# Designing a nanobody against a ComEA family DNA-binding protein

The target is a ComEA family DNA-binding protein from Gammaproteobacteria.

Target sequence: MALSLLSGVMPGSASRVHAQDKTPPPAVAAVNINKADAATLASNLKGVGEARAQDIVRYREAYGPFKSVDEITEVKGIGMATLDENRARITLE

Starting nanobody, numbered sequentially along the chain: QVQLVESGGGLVQAGGSLRLSCAASGIILSDYSMAWYRQDPGKQRALVARILRSGTTIYDDSVKGRFTISRDNAKNTVHLQMNSLKPEDTAVYYCNARQAFLLAEYWGQGTQVTVSS

Modelled complex:
């Protein structure tokens, strides 16, 4: 039974896996800048240490969620170079 | 004292155009991102357009291609060119200024835009 499943399970189990496979694969951008805490931001954004990560959180707490990834450059110490380096790592959702 | 004073609102027929202006005093515009928000009765203010200190612009999807935000740092003014106006664009429009490092936010008093069918 289970032994034929390497090939034979794919049709049957593939239905359940196909349902999971309908979900797009996770992008490299695992960091939601509107929800992640400072520690997560610092760990996932290149060139962003703890202080800048706290500034990101303070900015969105003061002003509400970012409306575009470009808005992150409004945070002190985060410029276009840092944004461009991290574009693939950032999501708003 | 920081003041943002909007002008250019009014009544216009559908398909028409208006140009909103926001004159700022007490701030240096190049230190701020500037925006226009709208408010419908009983609702929270909603972003219409923002221009970042870099010059990058952000628009609500409903106005893309019809509205253009611009700034003139030398005159300390921000503008919203509103083209192809629709009745659903009727609202009070507010000028907004945000400063990142001091987390200061300022609002104008608002200007009424009314688009008749």
């Amino acid at each position: 039974m289970a032994l034929s499943l390497l090939s034979g399970v794919m049709p049957g189990s593939a239905s359940r896996v196909h349902a999971q496979d309908k979900t797009p694969p996770p992008a490299v951008a695992a960091v939601n800048i509107n929800k992640a805490d400072a520690a997560t931001l610092a760990s996932n954004l290149k060139g962003v240490g703890e202080a800048r990560a706290q500034d990101i959180v303070r900015y969105r707490e003061a002003y509400g969620p970012f409306k575009s990834v470009d808005e992150i450059t409004e945070v002190k110490g985060i410029g276009m170079a840092t944004l461009d380096e991290n574009r693939a790592r950032i999501t708003l959702e | 004292q920081v003041q943002l004073v909007e002008s250019g609102g009014g009544l216009v027929q559908a398909g028409g155009s208006l140009r909103l202006s926001c004159a700022a005093s007490g701030i240096i515009l190049s230190d701020y991102s500037m925006a226009w928000y709208r408010q419908d009765p009983g609702k929270q203010r909603a972003l219409v357009a923002r221009i970042l200190r870099s010059g990058t612009t952000i628009y609500d999807d409903s106005v893309k291609g019809r509205f253009t935000i611009s700034r003139d740092n030398a005159k300390n003014t921000v503008h919203l060119q509103m083209n192809s106006l629709k009745p659903e664009d009727t609202a009070v429009y507010y000028c907004n200024a945000r400063q990142a490092f001091l987390l200061a936010e300022y609002w104008g008093q608002g200007t009424q835009v009314t688009v008749s069918s």

All structures and outcomes here are model predictions, and none has been checked by experiment.

## Round 1: Thr56Lys

Thr56, in the nanobody's CDR2, rests against the target's Asp70. Replacing it with lysine is computed to be favorable, and this design becomes the reference for the next comparison.

Lys56 keeps the contact with Asp70. A positive side chain probably suits that acidic neighbor, although it also comes close to a like charge, the target's Arg87.

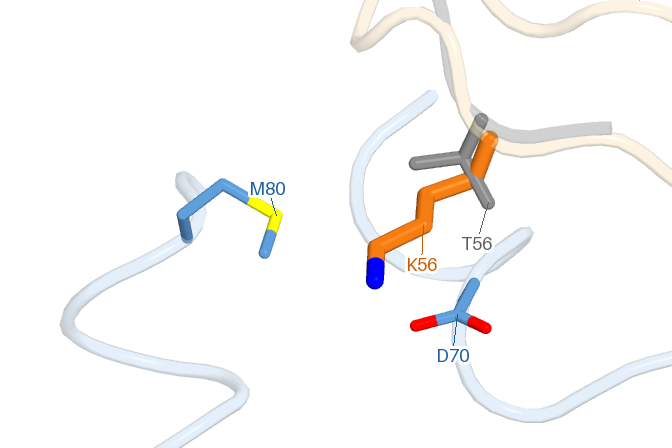
Thr56Lys near the target's Asp70 and Met80, with the old side chain in gray, the new one in orange and target residues in blue. Here and below, any dashes link polar atoms that lie close in one sampled model; a bond that most other predictions lack is treated as absent in the text.

## Round 2: Ala100Gly/Phe101Glu

In CDR3, Ala100 touches the target's Tyr59, while Phe101 lies against its Lys76. The pair of mutations is expected to help, and both join the reference.

Gly100 only grazes Tyr59, Glu74 and Lys76, and Glu101 stays against Lys76. An acid may complement that lysine, and glycine may let the loop settle more easily, but their contributions cannot be separated.

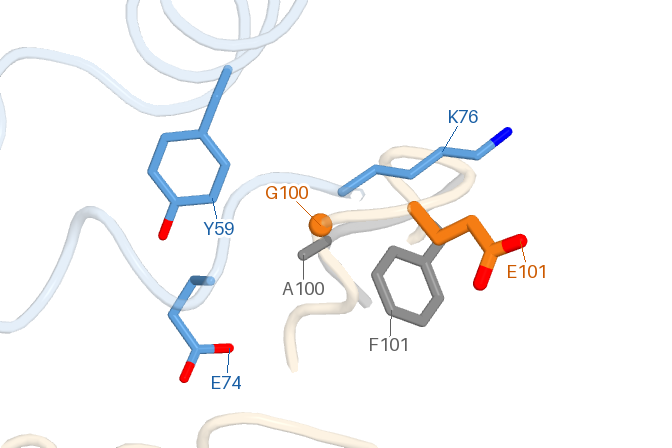
Ala100Gly/Phe101Glu with the target's Tyr59, Glu74 and Lys76.

## Round 3: Ala104Leu

Ala104 of CDR3 forms a backbone hydrogen bond to the target's Tyr63. Leucine here is predicted to be advantageous and is carried forward.

Leu104 keeps that bond, while the neighboring Leu103 loses its own backbone bond to Tyr63. The contacts do not explain the gain.

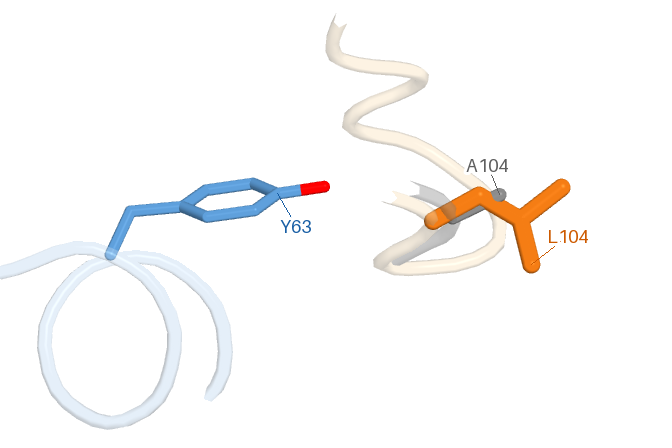
Ala104Leu beside the target's Tyr63.

## Round 4: Ser33His/Glu101Asp

Ser33 in CDR1 sits against the target's Glu74, and Glu101 meets its Lys76. This variant scores far below the reference and is dropped.

The model cannot place it on the target with confidence. Histidine may crowd Glu74, or the shorter aspartate may reach Lys76 poorly; either mutation could be responsible.

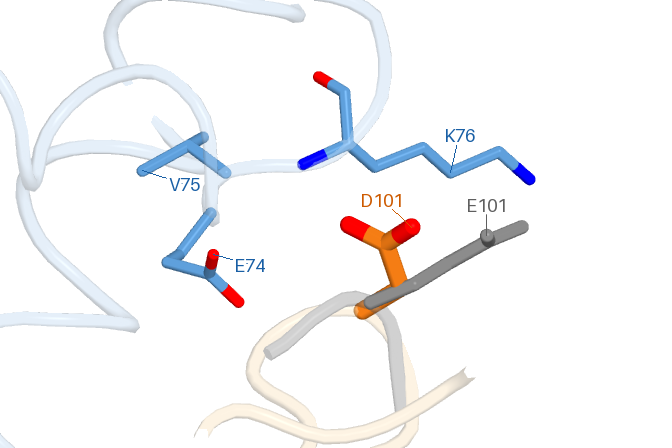
Glu101Asp laid onto the earlier design's pose, with the target's Glu74, Val75 and Lys76.

## Round 5: Glu101Tyr/Leu103Tyr

Glu101 contacts the target's Lys76, and Leu103, also in CDR3, nestles against Tyr59, Ala62 and Tyr63 on a target helix. Introducing both tyrosines is computed to be unfavorable, so neither is kept.

Tyr101 still touches Lys76, and Tyr103 adds Arg58 to the leucine's partners. The wider contact may not make up for losing the negative charge near Lys76, or the ring may fit the helix less well.

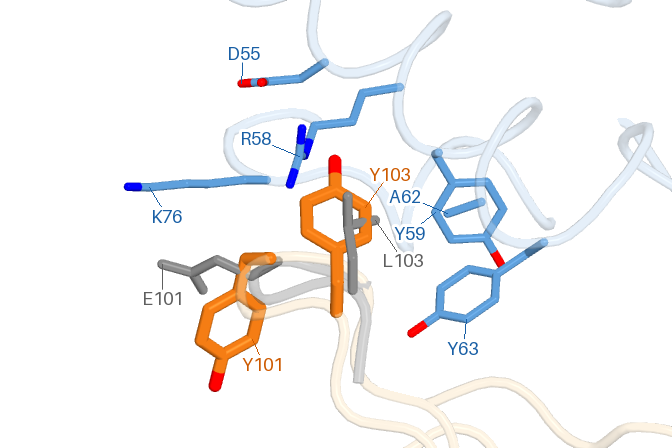
Glu101Tyr/Leu103Tyr with the target's Asp55, Arg58, Tyr59, Ala62, Tyr63 and Lys76.

## Round 6: Leu52Pro/Gln99Tyr

Leu52 in CDR2 lies across the target's Asp70, Glu71 and Glu74, while Gln99 in CDR3 hydrogen-bonds to Tyr63 through its backbone. Changing both is predicted to be severely damaging, and the reference stands.

No reliable complex emerges. Proline could distort CDR2 and give up the leucine's packing, though the tyrosine may also be at fault.

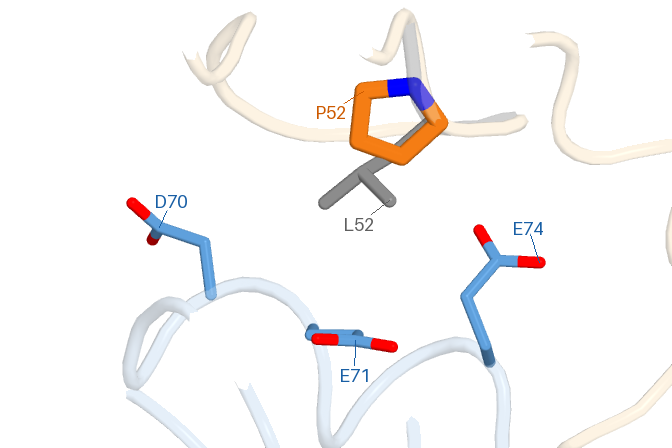
Leu52Pro laid onto the earlier design's pose, with the target's Asp70, Glu71 and Glu74.

## Round 7: Arg98Trp

In the reference, Arg98 of CDR3 leans on the target's Tyr63. Tryptophan is expected to hurt badly and is not adopted.

The variant has no dependable binding pose. In the starting design, Arg98 also formed a salt bridge with the target's Glu71, so a large ring may be a poor substitute for a flexible, positive side chain near that acid.

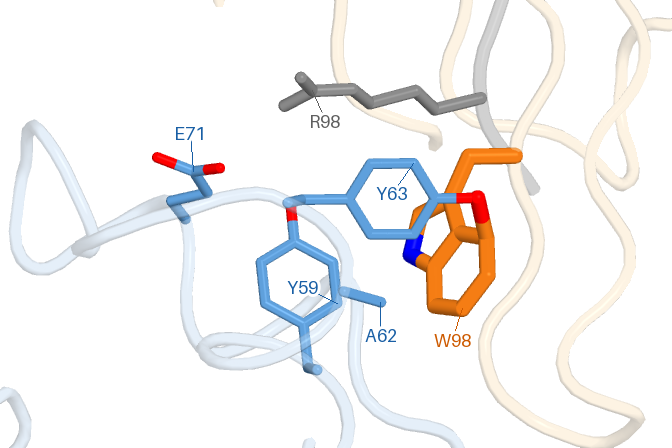
Arg98Trp with the target's Tyr59, Ala62, Tyr63 and Glu71.

## Round 8: Arg98Ser

The same arginine, with its contact to the target's Tyr63, now becomes serine. The result scores far below the reference, which keeps Arg98.

Again the placement is uncertain. Since a small residue fares poorly too, crowding alone seems an unlikely explanation, and arginine's reach or charge probably matters.

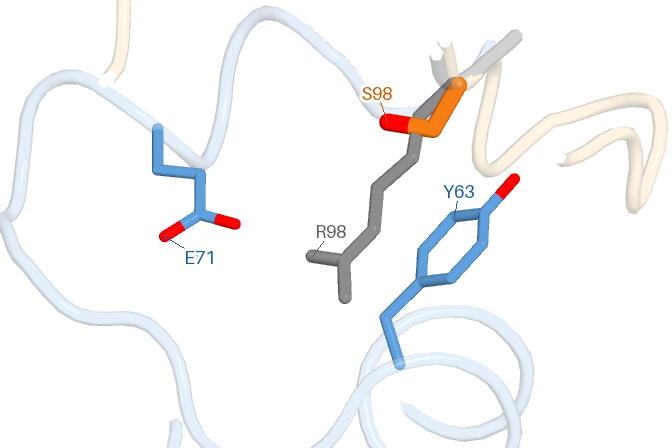
Arg98Ser laid onto the earlier design's pose, with the target's Tyr63 and Glu71.

## Round 9: Arg98Glu

Glutamate reverses the charge of Arg98, the residue resting on the target's Tyr63. The swap is computed to be strongly unfavorable and is discarded.

The model settles on no convincing arrangement. Repulsion from the target's Glu71 could contribute, but the neutral replacements suggest that losing arginine is costly in itself.

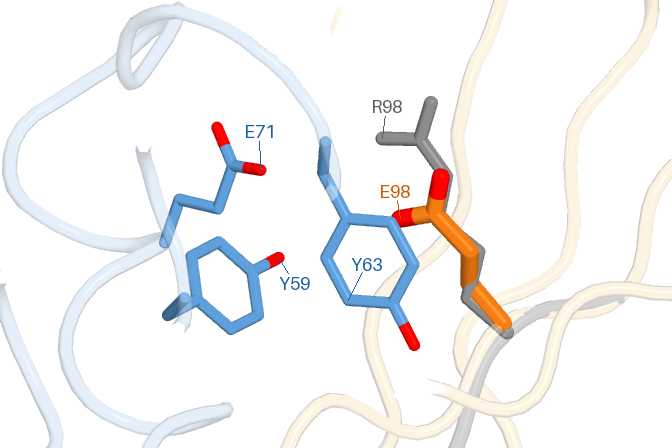
Arg98Glu laid onto the earlier design's pose, with the target's Tyr59, Tyr63 and Glu71.

## Round 10: Lys56Gln

Lys56, which touches the target's Asp70, changes to the neutral glutamine. This is predicted to be highly damaging, so the lysine stays.

The complex can no longer be modelled confidently. The loss fits a preference for positive charge beside Asp70, but that may not be the whole story, since the starting design docked with a neutral threonine here.

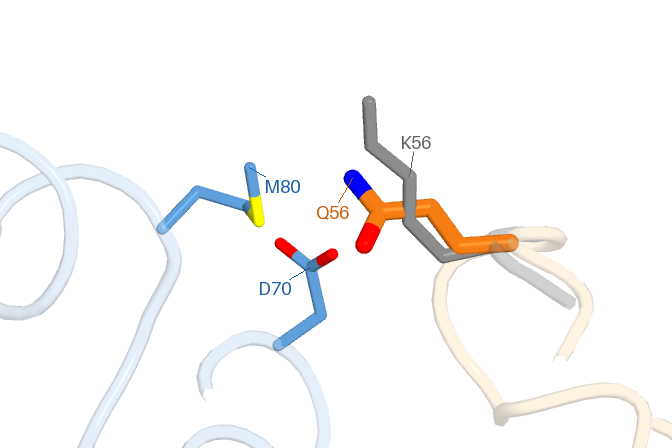
Lys56Gln laid onto the earlier design's pose, with the target's Asp70 and Met80.

## Round 11: Ser33Thr/Arg53Lys

Ser33 touches the target's Glu74. Arg53, in CDR2, holds that glutamate through packing, a salt bridge and a backbone hydrogen bond, and also bonds to the backbone of Thr73. Together the mutations are expected to hurt considerably, and they are set aside.

Thr33 hydrogen-bonds to Glu74. Lys53 retains the salt bridge and backbone bond to Glu74, but loses the packing and the bond to Thr73. Elsewhere, the nanobody's Arg50 and Lys56 gain salt bridges to Glu71 and Asp70, while its Ile58 loses touch with Lys67. Arginine's broad, multi-donor tip may matter more than those new bridges, although the threonine's role is unresolved.

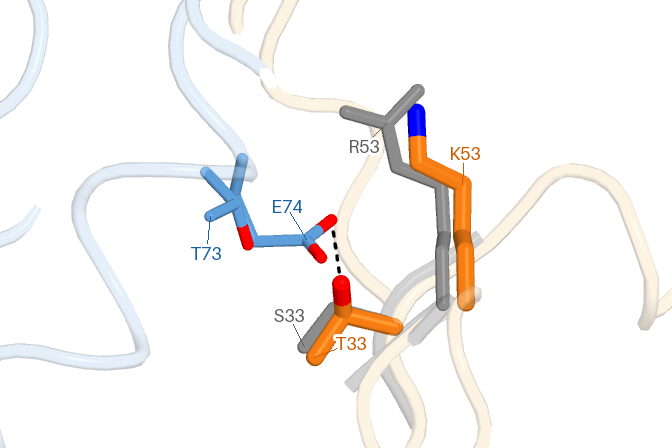
Ser33Thr/Arg53Lys with the target's Thr73 and Glu74.

## Round 12: Ser54Pro/Arg98Tyr

Ser54 in CDR2 just brushes the target's Thr73, Glu74 and Met80, and Arg98 sits against its Tyr63. The double mutant scores far below the reference and goes no further.

Its position on the target is unresolved. Losing Arg98 is a likely cause given the earlier rounds, which leaves the proline's effect unknown.

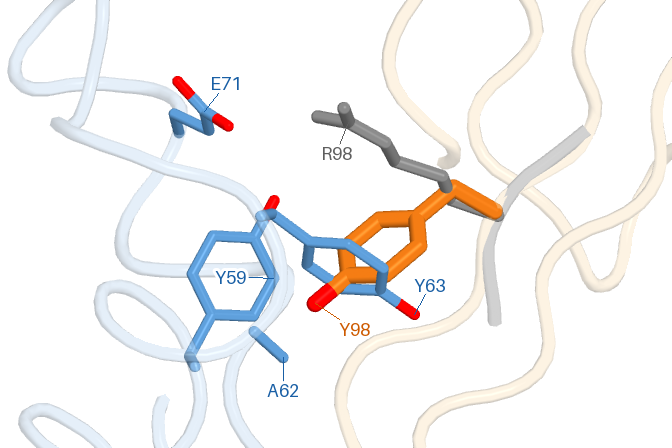
Arg98Tyr laid onto the earlier design's pose, with the target's Tyr59, Ala62, Tyr63 and Glu71.

## Round 13: Ile58Phe

Ile58 of CDR2 contacts Lys67 and Ser68 in a target loop. Phenylalanine is predicted to be tolerated, with no clear gain, so the reference retains isoleucine.

Phe58 keeps both partners and also reaches Glu71. There appears to be room for a larger hydrophobic group, but these polar neighbors may offer it little reward.

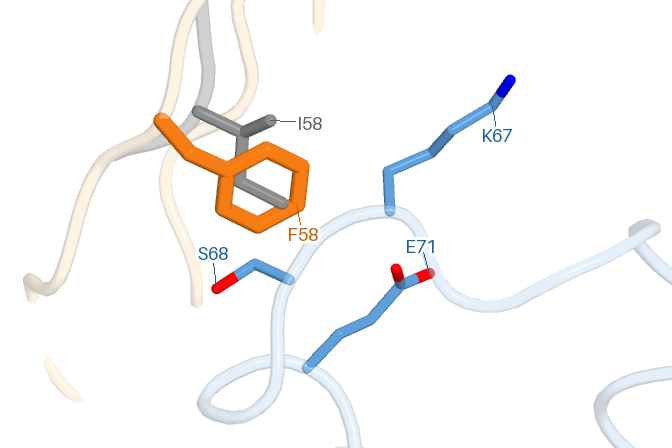
Ile58Phe with the target's Lys67, Ser68 and Glu71.

## Round 14: Ser54Ile

Ser54, only lightly in touch with the target's Thr73, Glu74 and Met80, becomes isoleucine. The variant scores about level with the reference and does not replace it.

Ile54 makes fuller contact with Thr73 and Met80. That this brings no clear benefit suggests a peripheral position where extra packing counts for little.

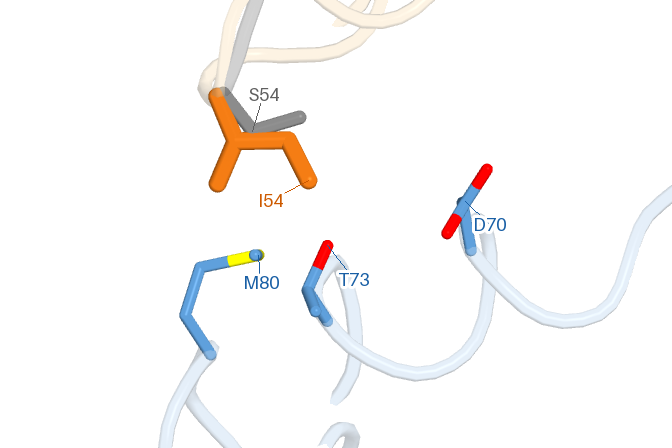
Ser54Ile with the target's Asp70, Thr73 and Met80.

## Round 15: Arg98Tyr

Tyrosine replaces Arg98 against the target's Tyr63, this time as a lone mutation. It is computed to be very unfavorable, and the arginine remains.

No trustworthy pose is found. This mutation is thus enough to account for the large drop in round 12, and it reinforces the inference that an aromatic ring cannot supply arginine's mix of length and charge.

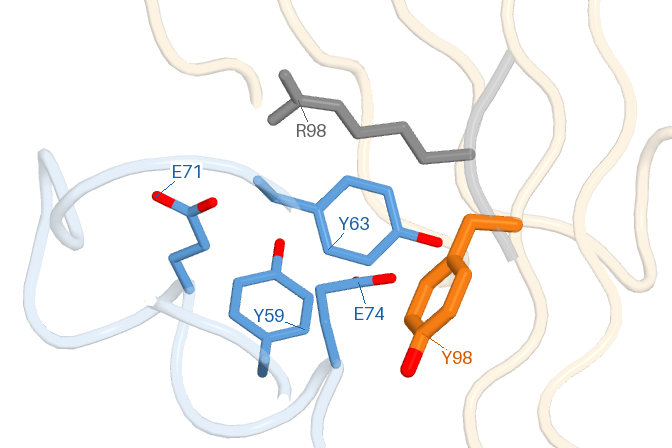
Arg98Tyr with the target's Tyr59, Tyr63, Glu71 and Glu74.

## Round 16: Leu103Asp

Leu103 covers the target's Tyr59, Ala62 and Tyr63. Aspartate in its place is predicted to be seriously damaging and is rejected.

The nanobody shifts to a different pose, with Asp103 against the target's Lys76. A short, charged side chain probably suits the largely nonpolar helix patch poorly.

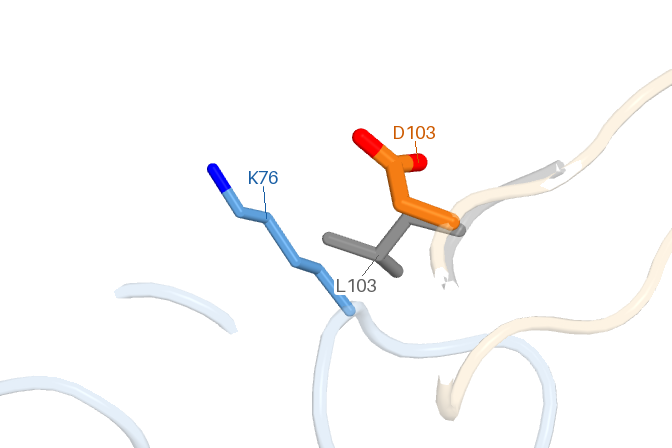
Leu103Asp and the target's Lys76, with the old binder laid onto the new pose.

## The final design

The best design overall is the reference from round 3, carrying Thr56Lys/Ala100Gly/Phe101Glu/Ala104Leu. It scores far above the starting nanobody, and its interface is predicted with confidence.

Final sequence: QVQLVESGGGLVQAGGSLRLSCAASGIILSDYSMAWYRQDPGKQRALVARILRSGKTIYDDSVKGRFTISRDNAKNTVHLQMNSLKPEDTAVYYCNARQGELLLEYWGQGTQVTVSS

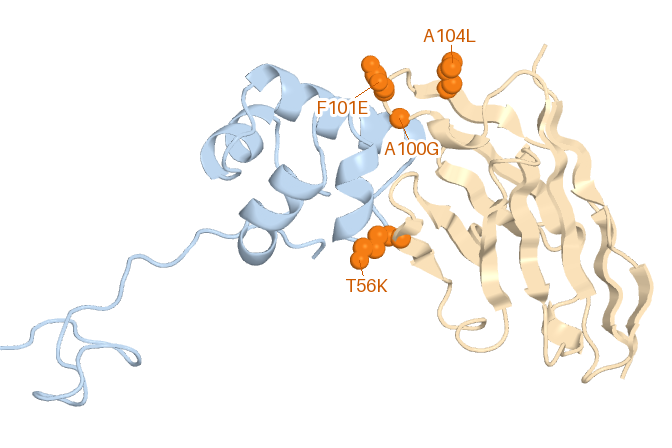
The whole final complex, with the target in pale blue, the nanobody in pale orange and side chains that differ from the start as orange spheres.

## What this target wants from a binder

Facing the target's acidic Asp70, Glu71 and Glu74, the predictions favor positive side chains in CDR2: Lys56 beside Asp70, and Arg53 engaging Glu74 and the Thr73 backbone. Leu52 and the small Ser33 complete this patch. The evidence for Lys56 is direct, whereas the other three were only changed in pairs.

Around the target's Tyr63, the predictions favor Arg98, which none of tryptophan, serine, glutamate or tyrosine replaces, and a nonpolar Leu103 over Tyr59, Ala62 and Tyr63. Gln99 and Leu104 supply backbone hydrogen bonds to Tyr63, and Glu105 packs against it. Near the target's Lys76, Gly100 and the acidic Glu101 are favored as a pair.

The modelled results argue against removing the positive charge at nanobody position 56 or 98, or putting aspartate at 103. Larger hydrophobic residues at 54 and 58 appear acceptable, but added contacts alone do not make for better predicted binding.